# Design review: an antibody Fv against a DUF4176 domain-containing protein from Butyrivibrio

## The surface being covered

The binder sits on a face of the target where a few strands meet several loops. The face is rich in positive charge, with lysines along one loop and an arginine near the middle. Beside these lie a loop carrying histidines and glycine, a patch of aromatic and aliphatic side chains, and a few acidic residues. A good partner therefore has to answer charge and greasy surface at once.

The target is the DUF4176 domain-containing protein from Butyrivibrio, and the binder is an antibody Fv made of a VH and a VL chain. Every structure and every outcome here is computed; nothing has been measured. Residues are numbered sequentially along each chain, not by an antibody scheme.

Target sequence: MEKILPIGSVVKVKNLKKYMMIFGYLQSHGAHPDVCFDYVGVPYPEGNIDLRAHFGFQRSDIEQVVFEGYRDDDFEGIEKLFEIKDTYMKEKRKGEENQ

Starting design: VH: QVQLQESGPGLVKPSETLSLTCTVSGGSISSGGYDWGWIRQPPGKGLEWIGSILYNGSTLYNPSLKSRVTISVDTSKNQFSLKMNSMTAADTAVYYCARQVLNNWIRDDDEPEGGFDYWGQGTLVTVSS VL: QSALTQPPSVSGAPGQRVAISCTGSSANLESGFDLHWYQQLPRTAPKLLIYGDDKRPSGVPDRFSGSQSGTSASLVITGLQPEDEADYFCQSYDLLLSADVFGTGTKVTVL

Structure prediction before any mutation:
Amino acid sequence: MEKILPIGSVVKVKNLKKYMMIFGYLQSHGAHPDVCFDYVGVPYPEGNIDLRAHFGFQRSDIEQVVFEGYRDDDFEGIEKLFEIKDTYMKEKRKGEENQ
Amino acid sequence: QVQLQESGPGLVKPSETLSLTCTVSGGSISSGGYDWGWIRQPPGKGLEWIGSILYNGSTLYNPSLKSRVTISVDTSKNQFSLKMNSMTAADTAVYYCARQVLNNWIRDDDEPEGGFDYWGQGTLVTVSS
Amino acid sequence: QSALTQPPSVSGAPGQRVAISCTGSSANLESGFDLHWYQQLPRTAPKLLIYGDDKRPSGVPDRFSGSQSGTSASLVITGLQPEDEADYFCQSYDLLLSADVFGTGTKVTVL
């Protein structure tokens, strides 16, 4: 399992023209209702100035970590949420394969 | 295949409210994959975006028109609508509804993100007494 | 005032190359959002012609091409045909206005 990045991390994401700052986790988007995005980012340096400029992406879409944000012991709760998601997605794929 | 069709009055009196409806067929507004926009074109002039109702139910409006525009959706009828208050002769235009492709989550496929990929045929609205 | 500026008209003889510029700002052409082009034939609705800066939808001839760099974009028509006589509009999203913006429009005349 790849390392989970803290909010405030700045990353280069595949196929996006601007760096993204991570500001959210584990979001669904109506366009892809069967997908849970690991991260939601906003453009750097503009930040969250526009409702349309929220971009969902997965850990595997990250090409470069430009800056890693703050983490402390409280971040362990976020890591556990990702463990729950990863377990759910593994069981869901397993159920779909058996059908 | 998705089709959009505008409906409403072709003539509106000055100071009154324009009310237009766009009926979507061949696809569902409630699918959540698209924004839905209104664009107008005065005769012989360019295109002006009026506003859009977004996939999440939020609205965005052209700042120059924002004070007098309301866009709404009726998912049970697969329609979205435009109301524009305080009409003047300057608002005489062809009014189009259009579907706008959302920015996707990151993937390799090739989509017209942010583009208006299906348009209605347009309806002329004349503001005259 | 338009956030995206285009020349009002360009013209060319059949077979020639014409180019249409679209000039904007960092808020709309360096925003991270794509720029699109539309063709509008007389008395018809606009049609998506080029998307994602430089890609053609199915059915659009390869004599149409787009490019974008910095705060400028260009639509090029090579091998100009009589049926290319139309109005052409660029479009992008402006982050500061929180608005979709269309260019001022360019009429292409085939001589």
């Amino acid at each position: 399992m790849e390392k989970i990045l803290p909010i405030g991390s700045v990353v280069k994401v595949k196929n996006l023209k601007k760096y993204m700052m991570i500001f959210g986790y584990l979001q669904s988007h109506g366009a892809h209702p069967d997908v849970c995005f690991d991260y939601v980012g906003v453009p750097y340096p503009e930040g969250n100035i526009d409702l349309r400029a929220h971009f969902g992406f997965q850990r595997s879409d990250i090409e470069q970590v430009v800056f890693e944000g703050y983490r402390d012991d409280d971040f362990e709760g976020i890591e556990k949420l990702f463990e729950i998601k990863d377990t759910y997605m593994k069981e869901k794929r397993k159920g779909e394969e058996n059908q | 295949q998705v089709q959009l069709q505008e409906s409403g009055p072709g003539l509106v009196k000055p100071s009154e409210t324009l009310s237009l409806t766009c009926t979507v067929s061949g696809g569902s507004i409630s699918s959540g994959g698209y924004d839905w926009g209104w664009i107008r074109q005065p005769p012989g002039k360019g295109l002006e975006w009026i506003g859009s109702i977004l996939y999440n139910g939020s609205t965005l409006y052209n700042p120059s028109l924002k004070s007098r525009v309301t866009i709404s959706v009726d998912t049970s009828k697969n329609q979205f609508s435009l109301k524009m208050n305080s009409m003047t002769a300057a608002d005489t235009a062809v009014y189009y509804c259009a579907r706008q492709v959302l920015n996707n989550w990151i993937r390799d496929d090739d989509e017209p993100e942010g583009g208006f990929d299906y348009w209605g045929q347009g309806t002329l609205v004349t503001v005259s007494s | 005032q338009s956030a995206l500026t285009q020349p009002p008209s360009v013209s060319g003889a059949p077979g020639q190359r014409v180019a249409i510029s679209c000039t904007g700002s960092s808020a709309n052409l360096e925003s991270g959002f794509d720029l699109h082009w539309y063709q509008q034939l007389p008395r018809t609705a606009p049609k998506l012609l080029i998307y994602g800066d430089d890609k053609r939808p199915s059915g659009v001839p390869d004599r149409f091409s787009g490019s974008q760099s910095g705060t400028s974009a260009s639509l090029v028509i090579t091998g100009l045909q009589p049926e290319d006589e139309a109005d052409y509009f660029c479009q992008s999203y402006d982050l500061l206005l929180s608005a979709d913006v269309f260019g001022t429009g360019t009429k292409v005349t085939v001589l």

In the starting design, VH Asp35 and VL Asp100 form salt bridges with target Arg52, and VH Gln100 hydrogen-bonds to it. VL Asp34 and VL Asp53 pair with target Lys17. VH Trp105 packs against target Phe37, VH Tyr55 meets target His29, and VL Tyr93 contacts target Asp50 and Arg52. Each design below is compared with the incumbent, the best design up to that point.

## VL Glu30→Trp/Gly32→Trp

Both positions are in CDR-L1, near the target's lysine loop. Glu30 only grazes target Lys18, and Gly32 makes slight contact with target Lys17 and Lys18. The swap puts a large aromatic at each.

Predicted affinity is about the same, and the incumbent stays. Trp32 now packs on target Lys18, while Trp30 finds no lasting partner. The likely reason is that neither old residue was contributing much, so there was little to lose and only one modest contact to gain.

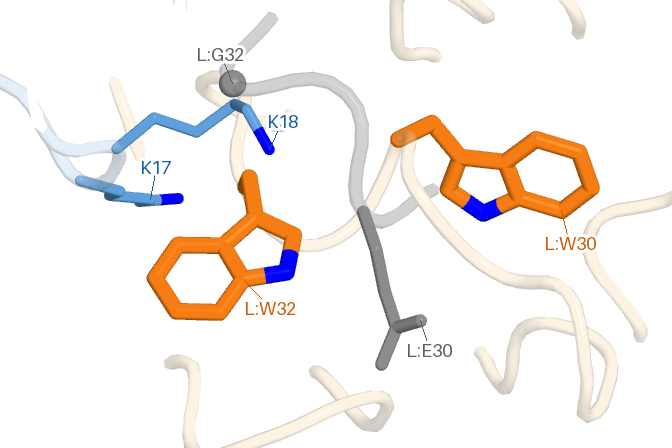
VL Glu30→Trp/Gly32→Trp beside target Lys17 and Lys18, with old side chains in gray, new ones in orange and target residues in blue. In every panel, a dashed line is a polar contact in that particular model; the text goes by what most predictions agree on, which may be fewer bonds.

## VH Asp35→Ser

Asp35, in CDR-H1, forms a salt bridge with target Arg52. Serine is smaller and uncharged.

Predicted affinity is lower, so the incumbent is kept. The model no longer places this part of the interface with confidence, and no new contacts can be read for Ser35. The probable cause is the loss of a negative charge facing the arginine.

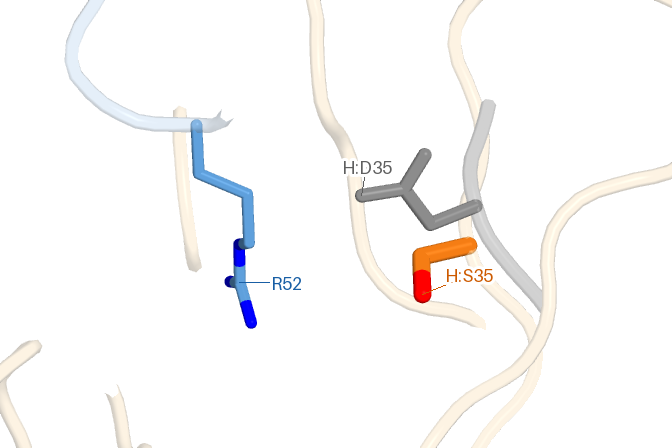
VH Asp35→Ser beside target Arg52.

## VL Gly32→Ser

This swap returns to CDR-L1 position 32, where glycine lies close to target Lys17 and Lys18 without engaging them firmly. Serine adds a small polar side chain.

The design has higher predicted affinity and becomes the incumbent. The Ser32 side chain hydrogen-bonds to the backbone of target Lys17 and Lys18, and the residue packs on target Leu16 and Phe55. In the other chain, VH Asn104 gains side-chain hydrogen bonds to the backbone of target Arg52 and His54, plus packing on Phe55. Serine probably helps by offering a polar group that glycine lacks.

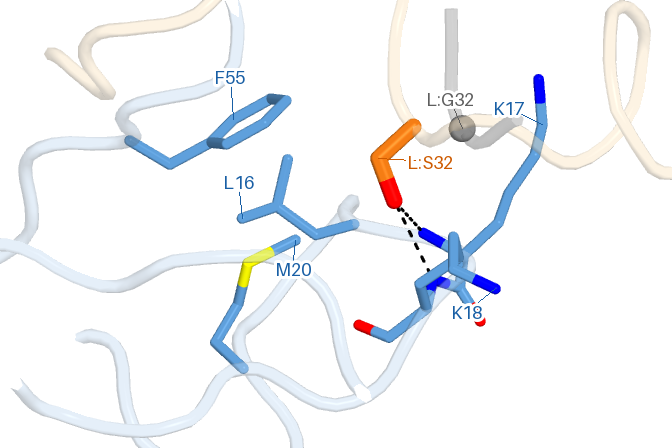
VL Gly32→Ser among target Leu16, Lys17, Lys18, Met20 and Phe55.

## VH Trp105→Thr

Trp105, in CDR-H3, packs on target His29, Phe37, Val40 and Gly56, and its side chain hydrogen-bonds to the backbone of His54. Threonine is far smaller.

Lower predicted affinity is the result, and the incumbent remains. Thr105 still packs on His29 and Phe37, but the contacts with Val40, Gly56 and His54 go. Small gains nearby, such as VH Asn104 hydrogen-bonding to His29, do not make up for this. The shorter side chain likely cannot cover the same hydrophobic area.

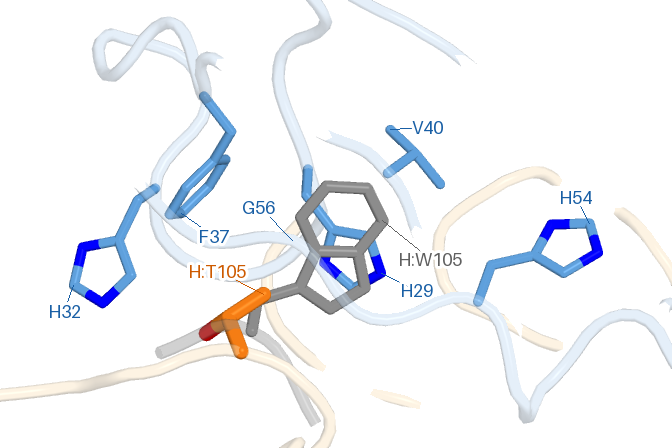
VH Trp105→Thr among target His29, His32, Phe37, Val40, His54 and Gly56.

## VH Gly32→Trp/Asp35→Ala

Both positions are in CDR-H1. Gly32 lies near target Gly30 and Ala31 with little real contact; Asp35 holds its salt bridge with target Arg52. The swap adds bulk at one and removes charge at the other.

Predicted affinity is much lower, and the incumbent is retained. Neither new residue has a reliably modelled position, so there are no contacts to compare. Losing the charge opposite Arg52 probably contributes, as it may in Asp35→Ser, but the harm from Trp32 cannot be separated from it.

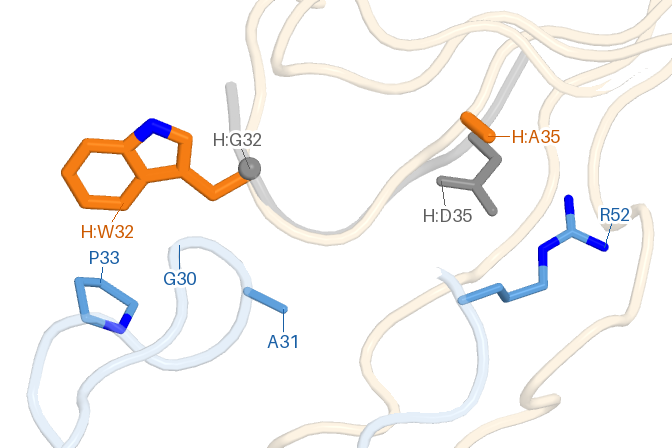
VH Gly32→Trp/Asp35→Ala laid onto the incumbent's pose, near target Gly30, Ala31, Pro33 and Arg52.

## VL Asp100→Ser

Asp100, in CDR-L3, forms a salt bridge with target Arg52, approaching it from the VL side. Serine keeps some polarity but has no charge.

Here predicted affinity is lower, and the incumbent does not change. Ser100 makes no lasting target contact. VH Asp35 now packs on Arg52 and the VH Ser58 backbone hydrogen-bonds to it, but VH Gln100 loses its hydrogen bond there, and VH Tyr55 and Leu102 leave His29. Removing the negative charge is the likeliest reason.

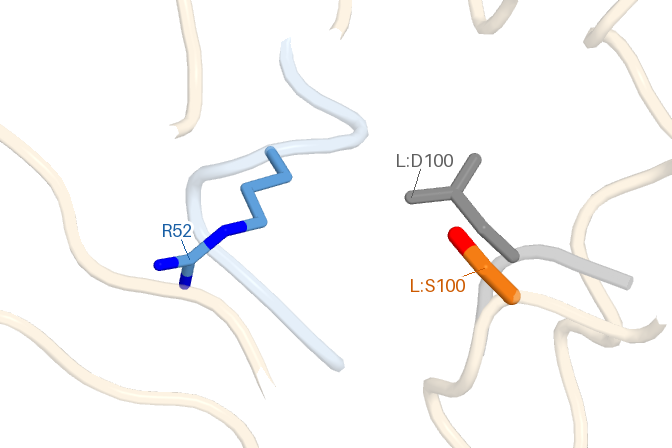
VL Asp100→Ser beside target Arg52.

## VL Ser32→Trp

In the incumbent, Ser32 hydrogen-bonds to the backbone of target Lys17 and Lys18 and packs on Leu16 and Phe55. Tryptophan is much larger.

Predicted affinity is much lower; the incumbent holds its place. The new side chain has no trustworthy placement. Tryptophan is probably too bulky for the space serine fills, and it cannot replace both backbone hydrogen bonds. When tryptophan replaced glycine here, alongside Trp30, those bonds were not there to lose.

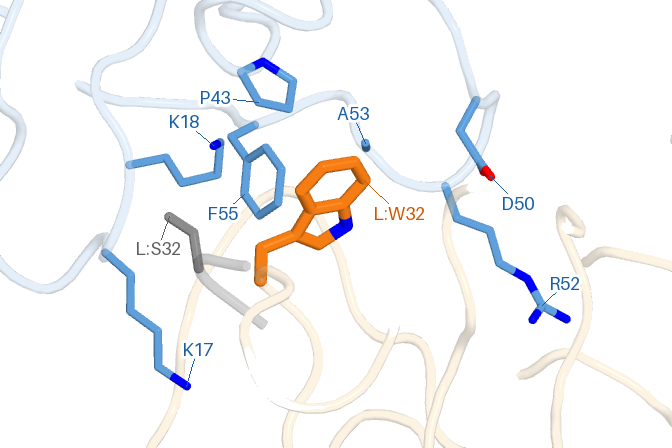
VL Ser32→Trp among target Lys17, Lys18, Pro43, Asp50, Arg52, Ala53 and Phe55.

## VH Trp105→Ser

The same tryptophan in CDR-H3, with its broad contact across target His29, Phe37, Val40 and Gly56, is now exchanged for serine, which is smaller still than threonine.

The design drops in predicted affinity, leaving the incumbent in place. Ser105 hydrogen-bonds to target His32 and keeps some packing on Phe37. VH Tyr55 and Leu102 no longer pack on His29, and VH Asn104 loses its bond to the His54 backbone. As with threonine, the likely cost is lost hydrophobic surface.

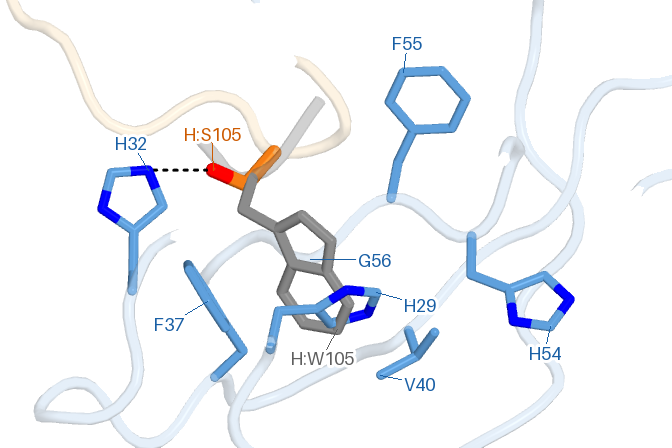
VH Trp105→Ser among target His29, His32, Phe37, Val40, His54, Phe55 and Gly56.

## VL Tyr93→Asp

Tyr93, in CDR-L3, hydrogen-bonds to target Asp50 and packs on both Asp50 and Arg52. Aspartate swaps an aromatic ring for a small negative group.

A much lower predicted affinity follows, and the incumbent stands. No dependable pose emerges for Asp93. The new charge lies near target Asp50, so repulsion between like charges is a plausible reason, even with Arg52 close by.

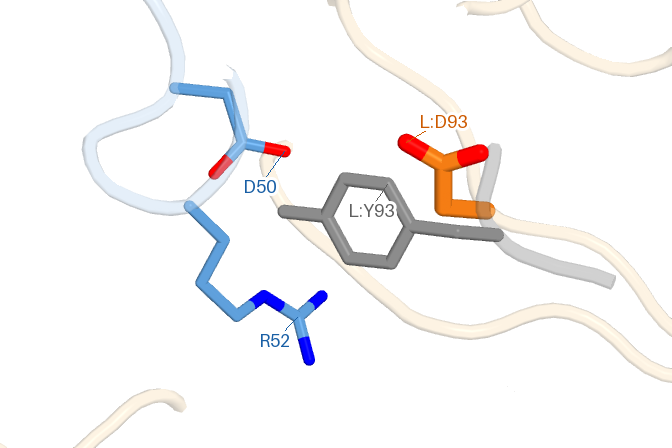
VL Tyr93→Asp beside target Asp50 and Arg52.

## VL Asp100→Asn

This swap tests the VL partner of target Arg52 again. Asparagine is nearly the same size as aspartate but neutral, so the salt bridge cannot form.

Predicted affinity is lower, and the incumbent carries on. Asn100 has no lasting contact with the target, and the surrounding changes match those seen with serine, including the loss of VH Gln100's hydrogen bond to Arg52. Because size barely changes, charge looks like the feature that matters.

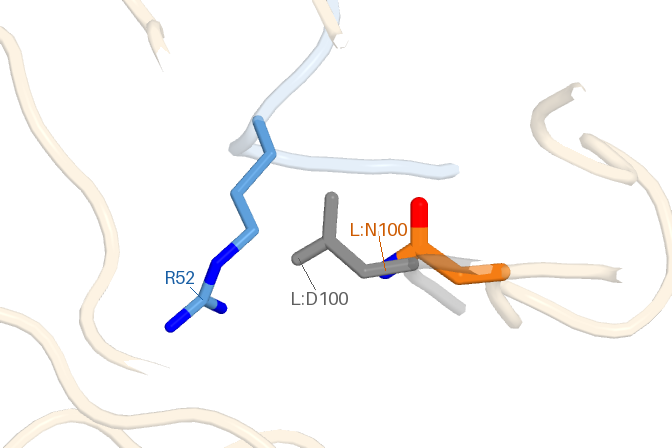
VL Asp100→Asn beside target Arg52.

## VL Leu29→Met/Ser32→Pro

Both residues are in CDR-L1. The Leu29 backbone hydrogen-bonds to target Lys17, while Ser32 bonds to the backbone of Lys17 and Lys18 and packs on Leu16 and Phe55.

Predicted affinity is about the same, so the incumbent is unchanged. Met29 makes no lasting contact. Pro32 packs on target Lys18, Pro43 and Phe55, and the serine's hydrogen bonds are gone. The new nonpolar packing may offset the lost polar contacts, though the two swaps cannot be judged separately.

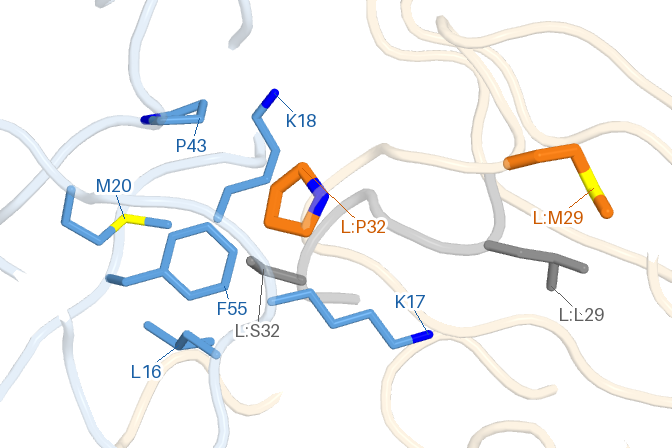
VL Leu29→Met/Ser32→Pro among target Leu16, Lys17, Lys18, Met20, Pro43 and Phe55.

## VH Ser52→Thr

Ser52, in CDR-H2, lies at the edge of target Arg52 with only faint contact. Threonine adds one methyl group.

Predicted affinity is lower, and the incumbent stays. Thr52 touches Arg52 as lightly as serine did. The differences are in CDR-H3, where Asn104 loses a backbone-to-backbone hydrogen bond with target Gly56 and Trp105 loses its bond to the His54 backbone. Why so small a swap should have this effect is not clear from the contacts.

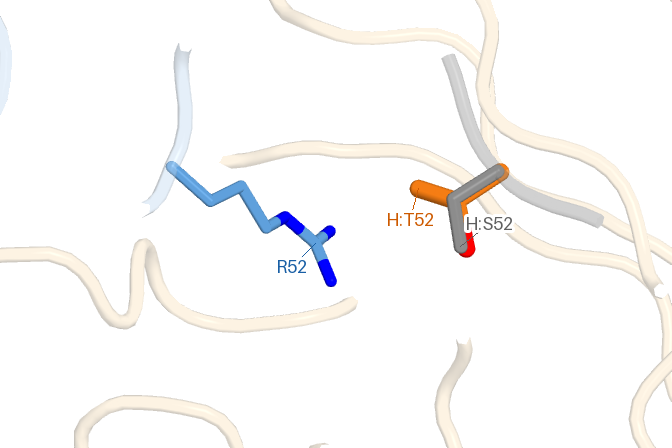
VH Ser52→Thr beside target Arg52.

## VH Leu60→Tyr

Leu60, also in CDR-H2, packs on target Arg52. Tyrosine is larger and brings an aromatic ring with a hydroxyl group.

The outcome is lower predicted affinity, and the incumbent is kept. Tyr60 packs on Arg52 and also on target Leu51. Yet VH Tyr55 leaves His29, VH Asn104 loses its backbone bond with Gly56, and VL Phe33 stops packing on Arg52. The extra bulk may disturb neighbors that matter more than the added contact.

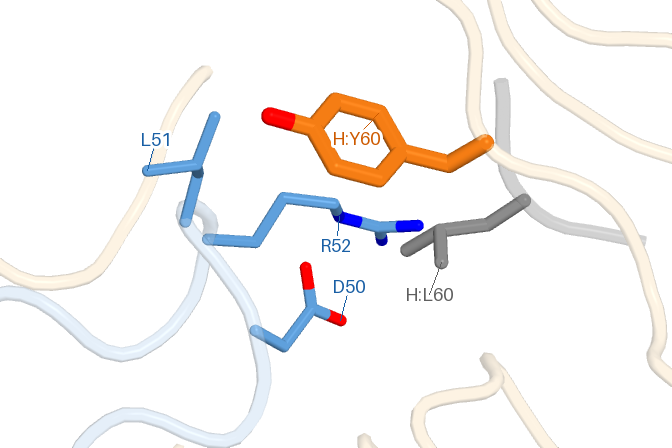
VH Leu60→Tyr among target Asp50, Leu51 and Arg52.

## VH Gln100→Glu

Gln100, in CDR-H3, hydrogen-bonds to target Arg52. Glutamate has almost the same size and shape but carries a negative charge.

Predicted affinity is higher, and this design becomes the incumbent. Glu100 forms a salt bridge with Arg52. VH Leu102 shifts its packing from His29 to Arg52, and VH Trp105 also packs on target Gln27. The likely reason is charge: the arginine now faces a third acidic residue alongside VH Asp35 and VL Asp100.

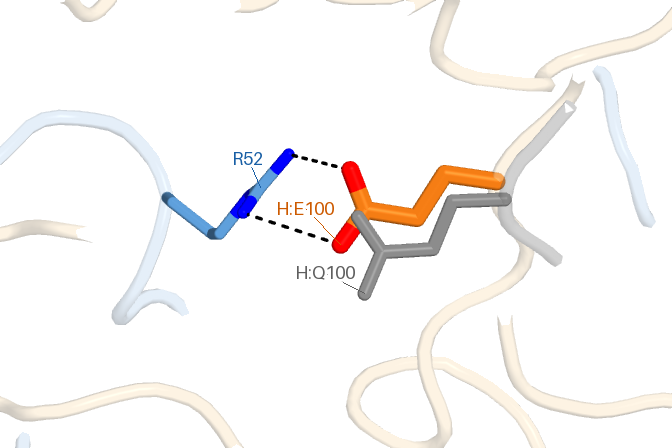
VH Gln100→Glu beside target Arg52.

## VH Tyr55→Ser/VL Tyr93→His

VH Tyr55, in CDR-H2, packs on target His29. VL Tyr93 hydrogen-bonds to target Asp50 and packs on Asp50 and Arg52. The swap shortens the first and puts a smaller, polar ring at the second.

Predicted affinity is about the same, and the incumbent remains. Ser55 scarcely reaches His29. His93 hydrogen-bonds to both Asp50 and Arg52 and packs on Arg52. A gain at one site may cancel a loss at the other, but the pair does not show which does what.

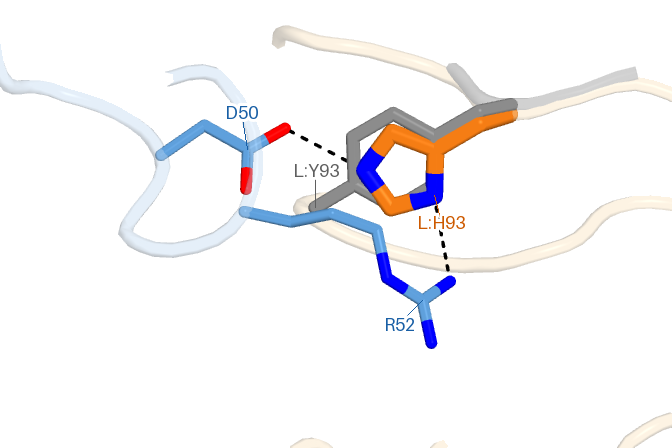
VL Tyr93→His, from the paired design, beside target Asp50 and Arg52.

## VH Gly32→Val/Ile106→Thr

Gly32, in CDR-H1, lies near target Gly30 and Ala31 with minimal contact. Ile106, in CDR-H3, has no lasting target contact in the incumbent. The swap adds a branched nonpolar side chain at one and a polar one at the other.

This design has lower predicted affinity, and the incumbent is retained. Val32 packs on Gly30, and Thr106 only skims His32 and Phe37. VH Tyr55 even gains a hydrogen bond to His29, and VH Trp105 packs on His54. These contacts do not explain the drop, and neither swap can be blamed alone.

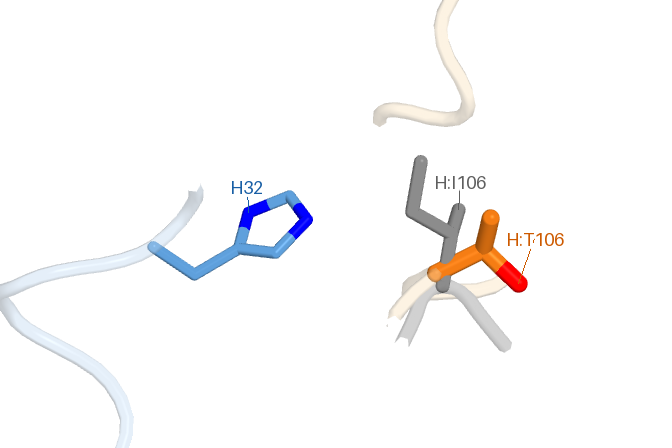
VH Ile106→Thr, from the paired design, beside target His32.

## VH Ile106→Lys/VL Tyr93→His

VH Ile106 again starts without a lasting target contact, and VL Tyr93 with its hydrogen bond to Asp50 and its packing on Asp50 and Arg52. This swap puts a long, positively charged side chain at the first and histidine at the second.

Predicted affinity is higher, and the design becomes the incumbent. His93 hydrogen-bonds to Asp50 and Arg52 and packs on both. Lys106 itself barely meets His32, but nearby VH Arg107 packs on Phe37, VH Asp108 forms a salt bridge with target Lys14, and VH Trp105 packs on His54. The added polar and charged contacts probably help, though the credit cannot be divided between the two swaps.

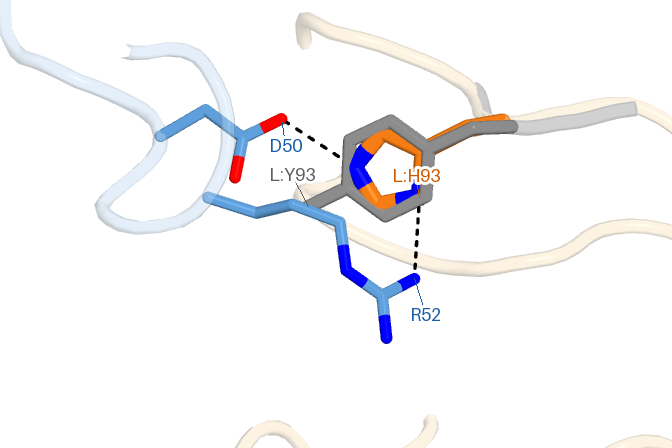
VL Tyr93→His, from the design with VH Ile106→Lys, beside target Asp50 and Arg52.

## The best design overall

The best design is the one just described. It differs from the start by VL Gly32→Ser, VH Gln100→Glu, VH Ile106→Lys and VL Tyr93→His. Its predicted affinity is much higher than the starting design's, and its interface is modelled with confidence. Whether it binds in reality is unknown.

Best design: VH: QVQLQESGPGLVKPSETLSLTCTVSGGSISSGGYDWGWIRQPPGKGLEWIGSILYNGSTLYNPSLKSRVTISVDTSKNQFSLKMNSMTAADTAVYYCAREVLNNWKRDDDEPEGGFDYWGQGTLVTVSS VL: QSALTQPPSVSGAPGQRVAISCTGSSANLESSFDLHWYQQLPRTAPKLLIYGDDKRPSGVPDRFSGSQSGTSASLVITGLQPEDEADYFCQSHDLLLSADVFGTGTKVTVL

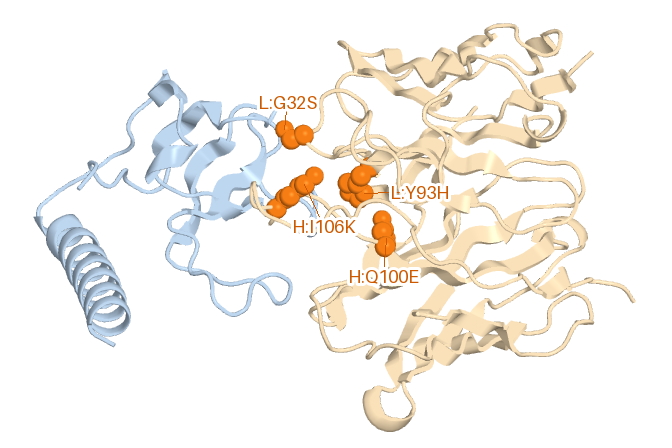
The whole complex, with the target in pale blue, the binder in pale orange, and the side chains that differ from the start as orange spheres.

## What this target wants from a binder

The predictions favor surrounding target Arg52 with negative charge. VH Asp35, VH Glu100 and VL Asp100 all form salt bridges with it. Neutral replacements at VL 100 lower predicted affinity, as does serine at VH 35, while gaining a charge at VH 100 raises it. Target Lys17 and Lys14 also pair with acids, VL Asp53 and VH Asp108, but no swap tests those two directly.

VH 105 calls for a large aromatic. Tryptophan covers target residues from Gln27 to Gly56, and both small polar replacements do worse.

VL 32 favors a small side chain, with serine best supported because it reaches the backbone of Lys17 and Lys18. Proline, paired with Met29, is roughly level with it. Tryptophan is strongly disfavored in place of serine, though it did no harm in place of glycine when paired with Trp30.

At VL 93, next to target Asp50, the predictions speak against an acidic residue. Histidine looks promising, but it appears only in paired swaps, once with no net change and once with a gain. The lysine at VH 106 carries the same doubt.

Extra bulk around CDR-H1 and CDR-H2 deserves caution. Larger residues at VH 52 and VH 60 lower predicted affinity, and so do both designs that enlarge VH 32, although each of those carries a second swap. VH Tyr55 packs on His29, but how much that contact matters remains open, since its only replacement came together with His93.